The starting design is an 82-residue minibinder that rests its second and third helices against a CoA-binding protein from Bacteroidota. Every structure and every effect on binding described here comes from computation, not from an experiment.

Target sequence: MVDYKTLVIGASVNPDRYSHKVVLKLLDSGIKVIPMGINQGNIADLVIVRPFEKQKDIHTVSIYIKPEIQKEYYKYIINLQPKRVLFNPGTENPIFSQILQKHNIYWENSCSLVLLSTNQYQS

Starting design: SAERIRREKERLIEEARRKYEALKRAIEQKRREGKPVQGFTFLERIKRLFEQADEHGPNIPSLEIIDLVLASLDSQMALVLQ

Here is the predicted structure of the unmutated complex.
Amino acid sequence: MVDYKTLVIGASVNPDRYSHKVVLKLLDSGIKVIPMGINQGNIADLVIVRPFEKQKDIHTVSIYIKPEIQKEYYKYIINLQPKRVLFNPGTENPIFSQILQKHNIYWENSCSLVLLSTNQYQS
Amino acid sequence: SAERIRREKERLIEEARRKYEALKRAIEQKRREGKPVQGFTFLERIKRLFEQADEHGPNIPSLEIIDLVLASLDSQMALVLQ
């Protein structure tokens, strides 16, 4: 059984944000989720962890931060060695994608909410 | 009404199909020009959604999901054209 434990980078306490909605959808789908972001607070019963907190056994990194902010996360995400990195709409970053490719980390420009709603996230 | 929502979904899905075909064409043109084109696996994901909608009708996604598909197609087209 593959564990799709997901780190959501750029999670928000604002329920109108897709980075908030994706955390709720992952929970509802029975997927372990770690919300990470600069805004302190909760999403449901999950506490948003501070940026760069150490994590283990992350299968998927779902990106909700702008490309210019992603530079601060390159080393952190590479060291996590996730099975995949998903760039949500507006977060596409060809420079980071090349770096991920060089480190043999799968990536795609995709929408995590679309994958979840179409039963394509866990395949 | 439910019927009005269904017609709006179908209209937006048809717009998504047009954007999908335009993005596919833009990717093919960039490849013919020898430019690197990356990260377009999402076209295959979207193709699956269109296939499901065509086969069953009642599997039409929510308006919010259709809006996200449109946004994704727009952002990826912008990436191809830069």

On binder helix 2, R45 forms a salt bridge with target E108, while R48 and L49 lie against target Q120 and T118. On helix 3, E64 pairs with target K21, and I65, L68 and V69 cover a largely nonpolar target patch that includes Y18, C111, L113 and V114. Farther along, binder S75 hydrogen-bonds to target E92.

Each step mutates the working design, meaning the best binder so far, and is judged against it.

## Step 1: E64D

Problem: Does E64D push the predicted affinity up or down?

Solution: Neither, it seems. The shorter aspartate keeps the salt bridge to target K21 but gives up glutamate's packing against target Y18 and K21. That packing appears to matter little, and the working design stays as it is.

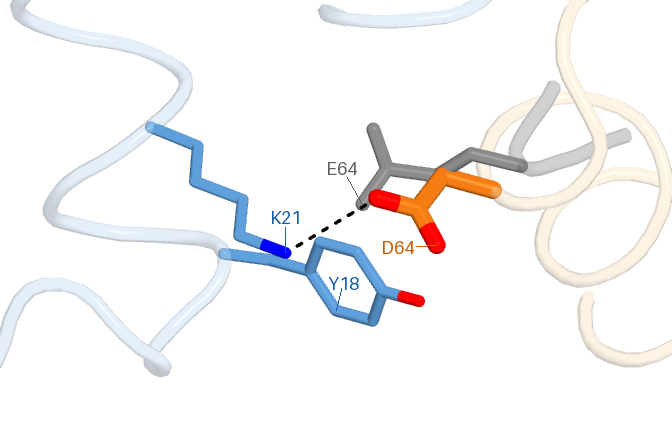
E64D beside target Y18 and K21, with the old side chain in gray, the new one in orange and target residues in blue. Throughout, dashed lines are the polar contacts of just the one model drawn; the description keeps to bonds found in a majority of the models.

## Step 2: R45Q

Problem: Is the R45Q variant predicted to bind more strongly or more weakly?

Solution: More weakly. Glutamine preserves the contacts with target L115 and Q120, but a hydrogen bond replaces the salt bridge to target E108. Losing the charge pair is the likely cost, despite a new hydrogen bond from binder Q76 to target E92. R45 stays.

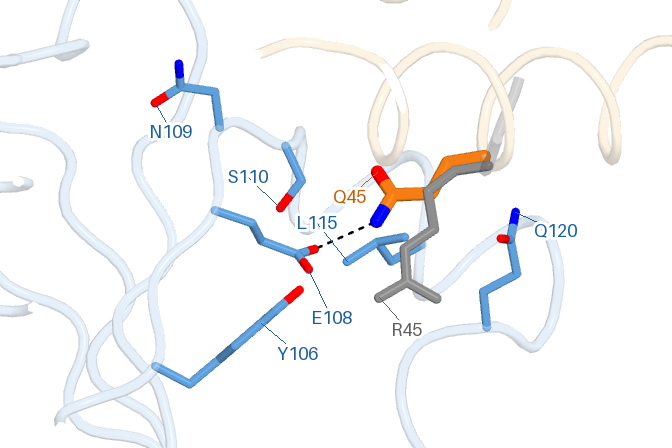
R45Q among target residues including E108, L115 and Q120.

## Step 3: R48Y

Problem: What is the computed verdict on R48Y?

Solution: Neutral. Arginine lies against target Q120, whereas tyrosine only grazes target T118. Elsewhere, binder I65 gains contact with target V114. These shifts may be minor or may cancel, and the mutation is not kept.

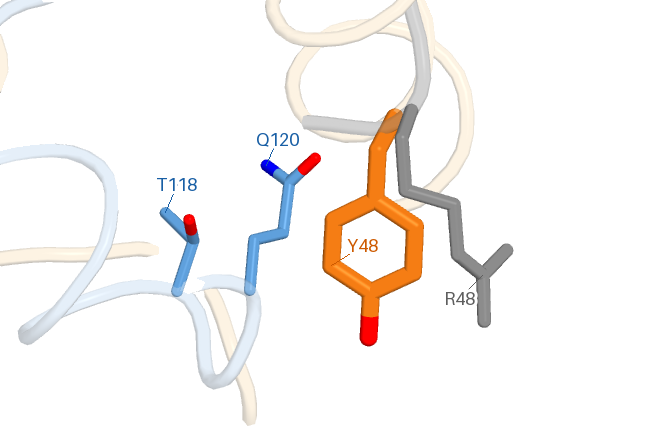
R48Y near target T118 and Q120.

## Step 4: I46Y

Problem: Should the I46Y variant be expected to bind better or worse than the working design?

Solution: Worse. Isoleucine at this helix 2 position has no lasting target contact. Tyrosine reaches target V114, and binder F42 meets target N109, but binder R45 now sits near the positive R84 of the target. Repulsion or crowding may outweigh the added packing. I46 stays.

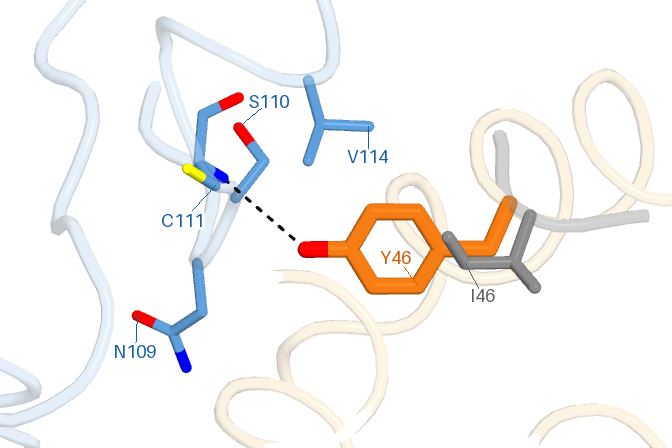
I46Y with target N109, S110, C111 and V114.

## Step 5: A71I

Problem: After A71I, does predicted binding go down?

Solution: No, it goes up. Alanine on helix 3 makes no stable target contact, while isoleucine just reaches target Y18 and P89. Binder Q76 also gains a hydrogen bond to target E92. A larger nonpolar side chain plausibly helps cover the two rings, though such light contact is only a partial explanation. A71I joins the working design.

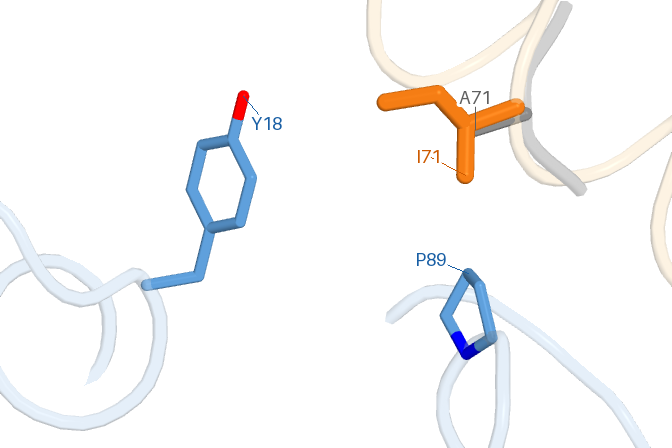
A71I beside target Y18 and P89.

## Step 6: L49F and Q52L

Problem: Do L49F and Q52L together move the modelled affinity up or down?

Solution: Up. Both helix 2 positions face target T118. F49 touches it more lightly than leucine does, and L52 keeps glutamine's packing there while losing its hydrogen bond to the T118 backbone. Binder T41 gains contact with target E108, and binder Q76 loses its bond to target E92.

A less polar surface may suit the threonine's methyl group, but this step cannot divide the credit. Both mutations are carried forward.

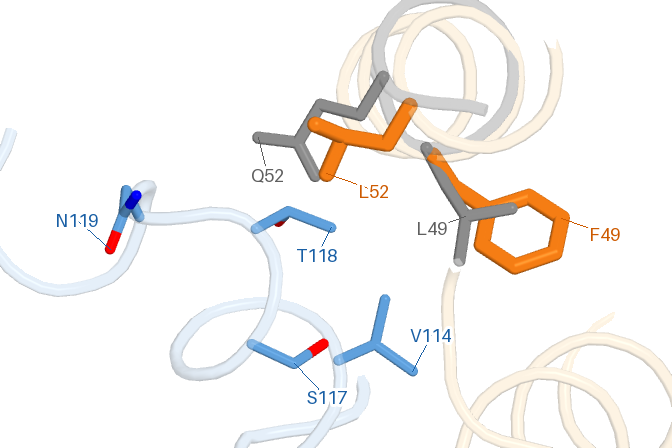
L49F and Q52L with target V114, S117, T118 and N119.

## Step 7: P61F

Problem: Does P61F make a stronger or weaker binder in the prediction?

Solution: Stronger. Proline, in the loop before helix 3, has no regular partner on the target. Phenylalanine settles against target S117 and T118, probably extending the buried surface with its broad ring. P61F enters the working design.

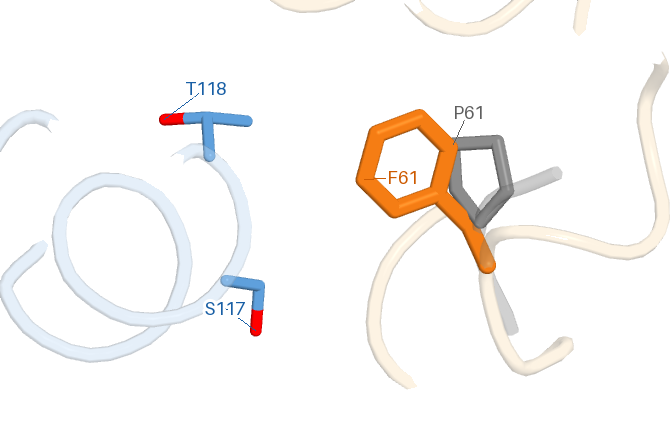
P61F next to target S117 and T118.

## Step 8: R45A and L68M

Problem: What is the predicted verdict on R45A with L68M?

Solution: Detrimental. A45 retains the backbone hydrogen bond to target Q120 but loses the salt bridge to target E108 and the packing against target L115 and Q120. M68 stays on target Y18 and C111, trading L113 for P89. Binder F42 gains contacts with target S110, C111 and V114, while binder T41 and L79 lose target E108 and P94, respectively.

Step 2 makes the missing arginine the likelier cause, although methionine may contribute. Neither mutation is kept.

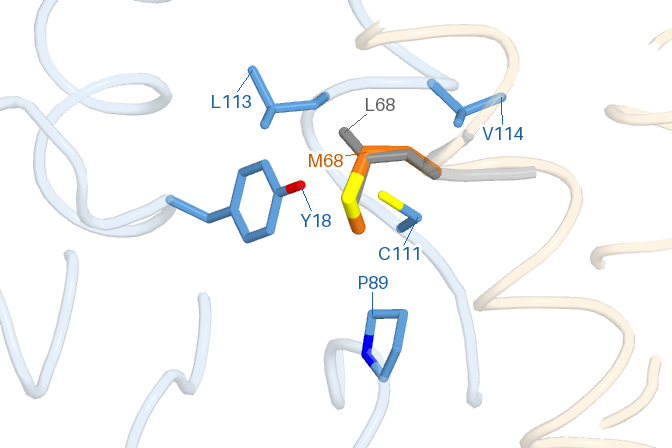
L68M among target Y18, P89, C111, L113 and V114.

## Step 9: S75R

Problem: Is the S75R variant expected to bind better or worse?

Solution: About the same. On helix 3, serine touches target P89 and hydrogen-bonds to target E92 and the G90 backbone. Arginine instead lies against G90 and E92 and forms a salt bridge with the latter, while binder T41 loses target E108. The new charge pair may simply repay what is lost. S75 stays.

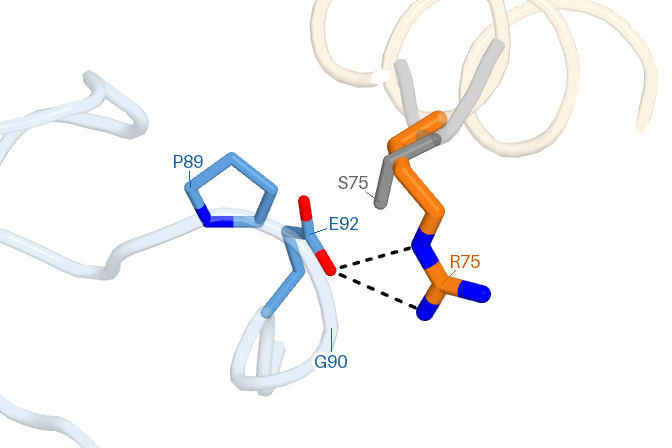
S75R beside target P89, G90 and E92.

## Step 10: F49L and N59G

Problem: Does computed binding fall after F49L and N59G?

Solution: No, it stays level. Either side chain at binder position 49 rests on target T118, and loop position 59 makes no consistent contact before or after. Binder F61 loses its contact with target S117. The result hints that Q52L matters more than L49F in step 6, though N59G clouds the comparison. The working design keeps F49 and N59.

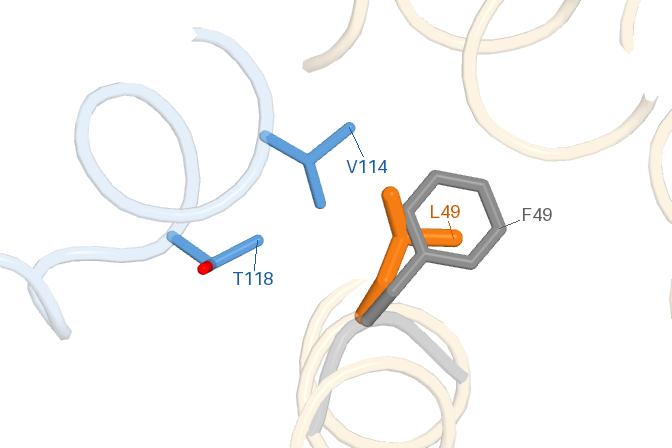
F49L near target V114 and T118.

## Step 11: I71W and S72Y

Problem: Which way do I71W and S72Y push the predicted affinity?

Solution: Down. Light contacts become fuller ones, with W71 against target Y18 and P89, and Y72 against target P89, S110 and C111. However, binder Q38, E64 and I65 lose their packing with target W107, Y18 and L113, respectively. Two adjacent large rings may shift the binder out of its fit. Neither is carried forward.

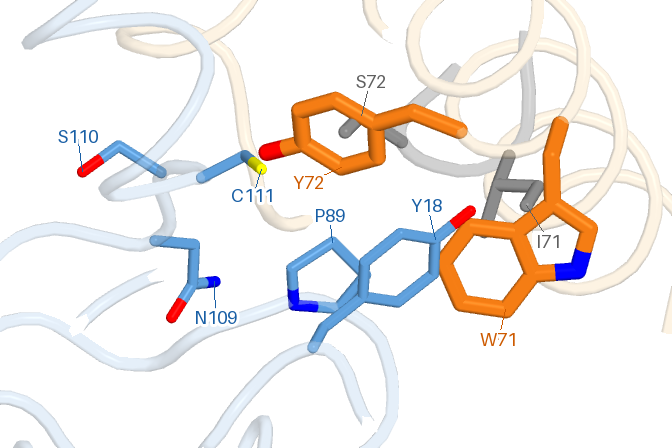
I71W and S72Y with target Y18, P89, N109, S110 and C111.

## Step 12: I71M

Problem: Is the I71M variant modelled as stronger or weaker than the working design?

Solution: About on par. Isoleucine brushes target Y18 and P89, while methionine sits more fully against Y18 alone. Either medium-sized nonpolar side chain seems to serve, and I71 remains.

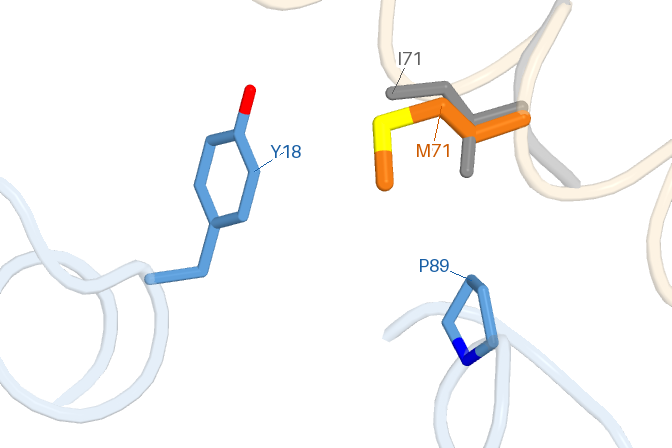
I71M beside target Y18 and P89.

## Step 13: Q38F and E64D

Problem: What verdict does the computation give on Q38F with E64D?

Solution: Neutral. In the binder loop, glutamine leans on target W107, but phenylalanine finds no lasting contact, so offering one ring to another does not ensure that they stack. D64 again keeps the salt bridge to target K21 while shedding its packing against target Y18 and K21. Neither mutation is adopted.

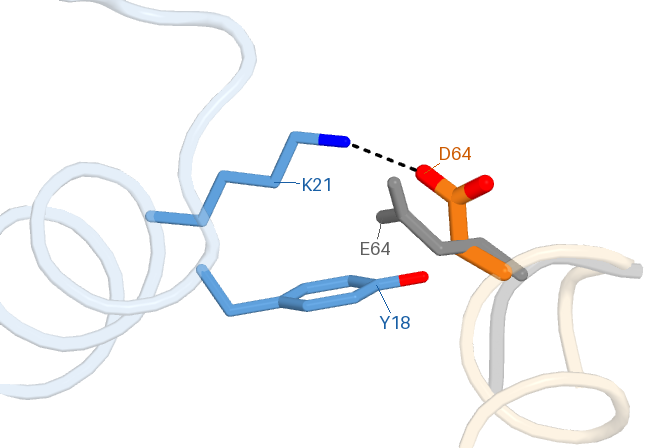
E64D with target Y18 and K21.

## Step 14: L68Q

Problem: Would the L68Q variant be predicted to bind better or worse?

Solution: Neither. Glutamine holds on to target Y18 and C111 but loses leucine's contact with target L113. A polar group on this greasy patch might seem costly, and the contacts do not explain why it is tolerated. L68 stays.

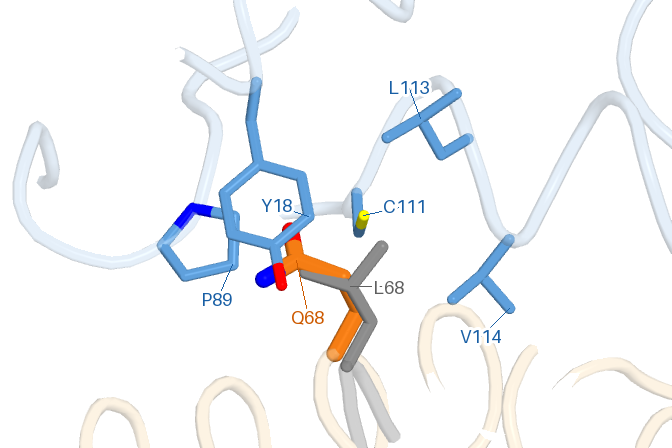
L68Q among target Y18, P89, C111, L113 and V114.

## Step 15: E44D

Problem: Does E44D lower the predicted binding?

Solution: No, it holds steady. Both acidic side chains only skim target Q120 from helix 2, so shortening this one probably disturbs little. The working design keeps E44.

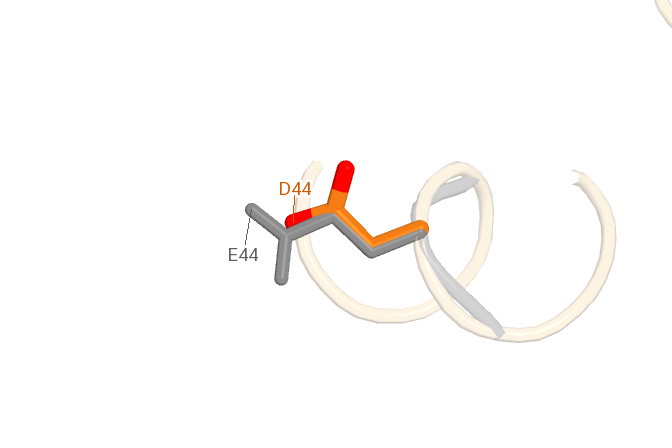
E44D, with no target residue close enough to be drawn.

## Step 16: R48N

Problem: Does R48N raise or lower the computed affinity?

Solution: Neither, apparently. Asparagine lies against target Q120, as arginine does. Together with step 3, this suggests that binder position 48 needs neither a positive charge nor a long reach. R48 remains.

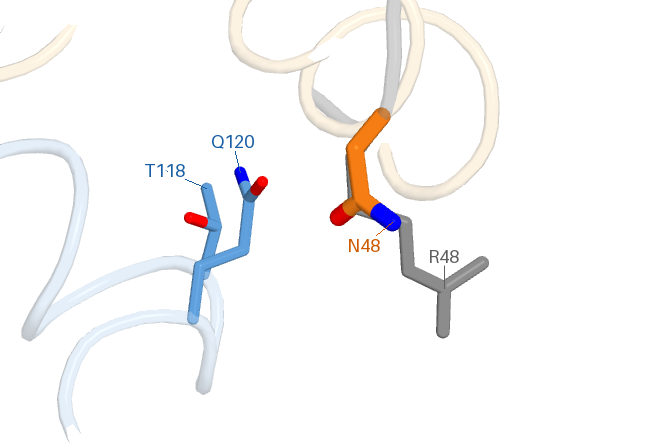
R48N near target T118 and Q120.

## Step 17: S75E

Problem: Is the S75E variant a stronger or weaker predicted binder?

Solution: Roughly equal. Glutamate lies against target P89 and G90, loses serine's hydrogen bonds and brings a negative charge close to target E92. The contacts do not account for the lack of a penalty. Since arginine also changes little here, charge at this position seems unimportant. S75 stays.

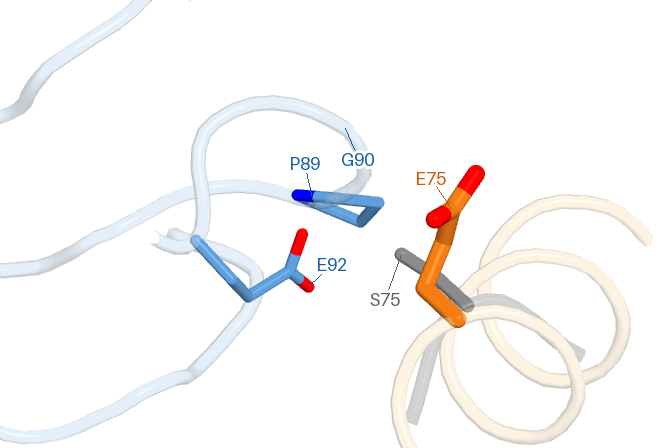
S75E beside target P89, G90 and E92.

## The resulting design

The best design overall carries A71I, L49F, Q52L and P61F. It is predicted to bind far better than the start, and its interface is modelled with confidence.

Final sequence: SAERIRREKERLIEEARRKYEALKRAIEQKRREGKPVQGFTFLERIKRFFELADEHGPNIFSLEIIDLVLISLDSQMALVLQ

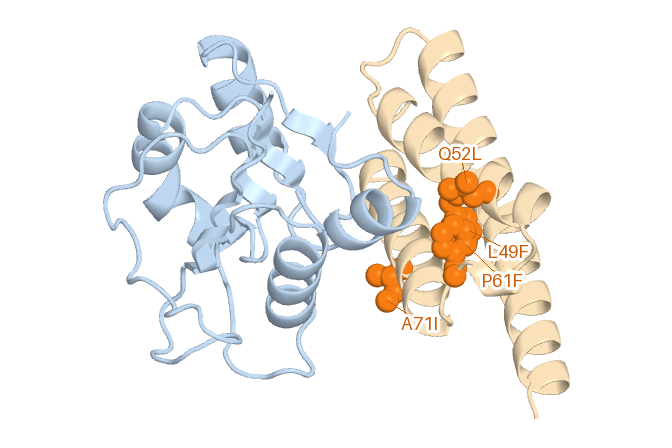
The final complex, with the target in pale blue, the binder in pale orange and the side chains that differ from the start as orange spheres.

## What this target wants

The predictions favor arginine at binder position 45, where it pairs with target E108 and lies against target L115 and Q120. They also favor nonpolar cover around target S117 and T118, supplied by binder F61 and by F49 with L52, although leucine appears adequate at 49. At binder position 71, a medium-sized nonpolar side chain, isoleucine or methionine, suits the surface by target Y18.

Binder I65, L68 and V69 cover the target's nonpolar patch, though 68 tolerates glutamine and the other two are untested. Either acidic residue at binder position 64 can pair with target K21. Binder positions 44, 48 and 75 accept the substitutions tried without predicted gain.

The predictions argue against removing the binder's R45, placing tyrosine at 46, or putting large aromatics at 71 and 72 together. In the last two cases, added bulk makes new contacts yet weakens predicted binding.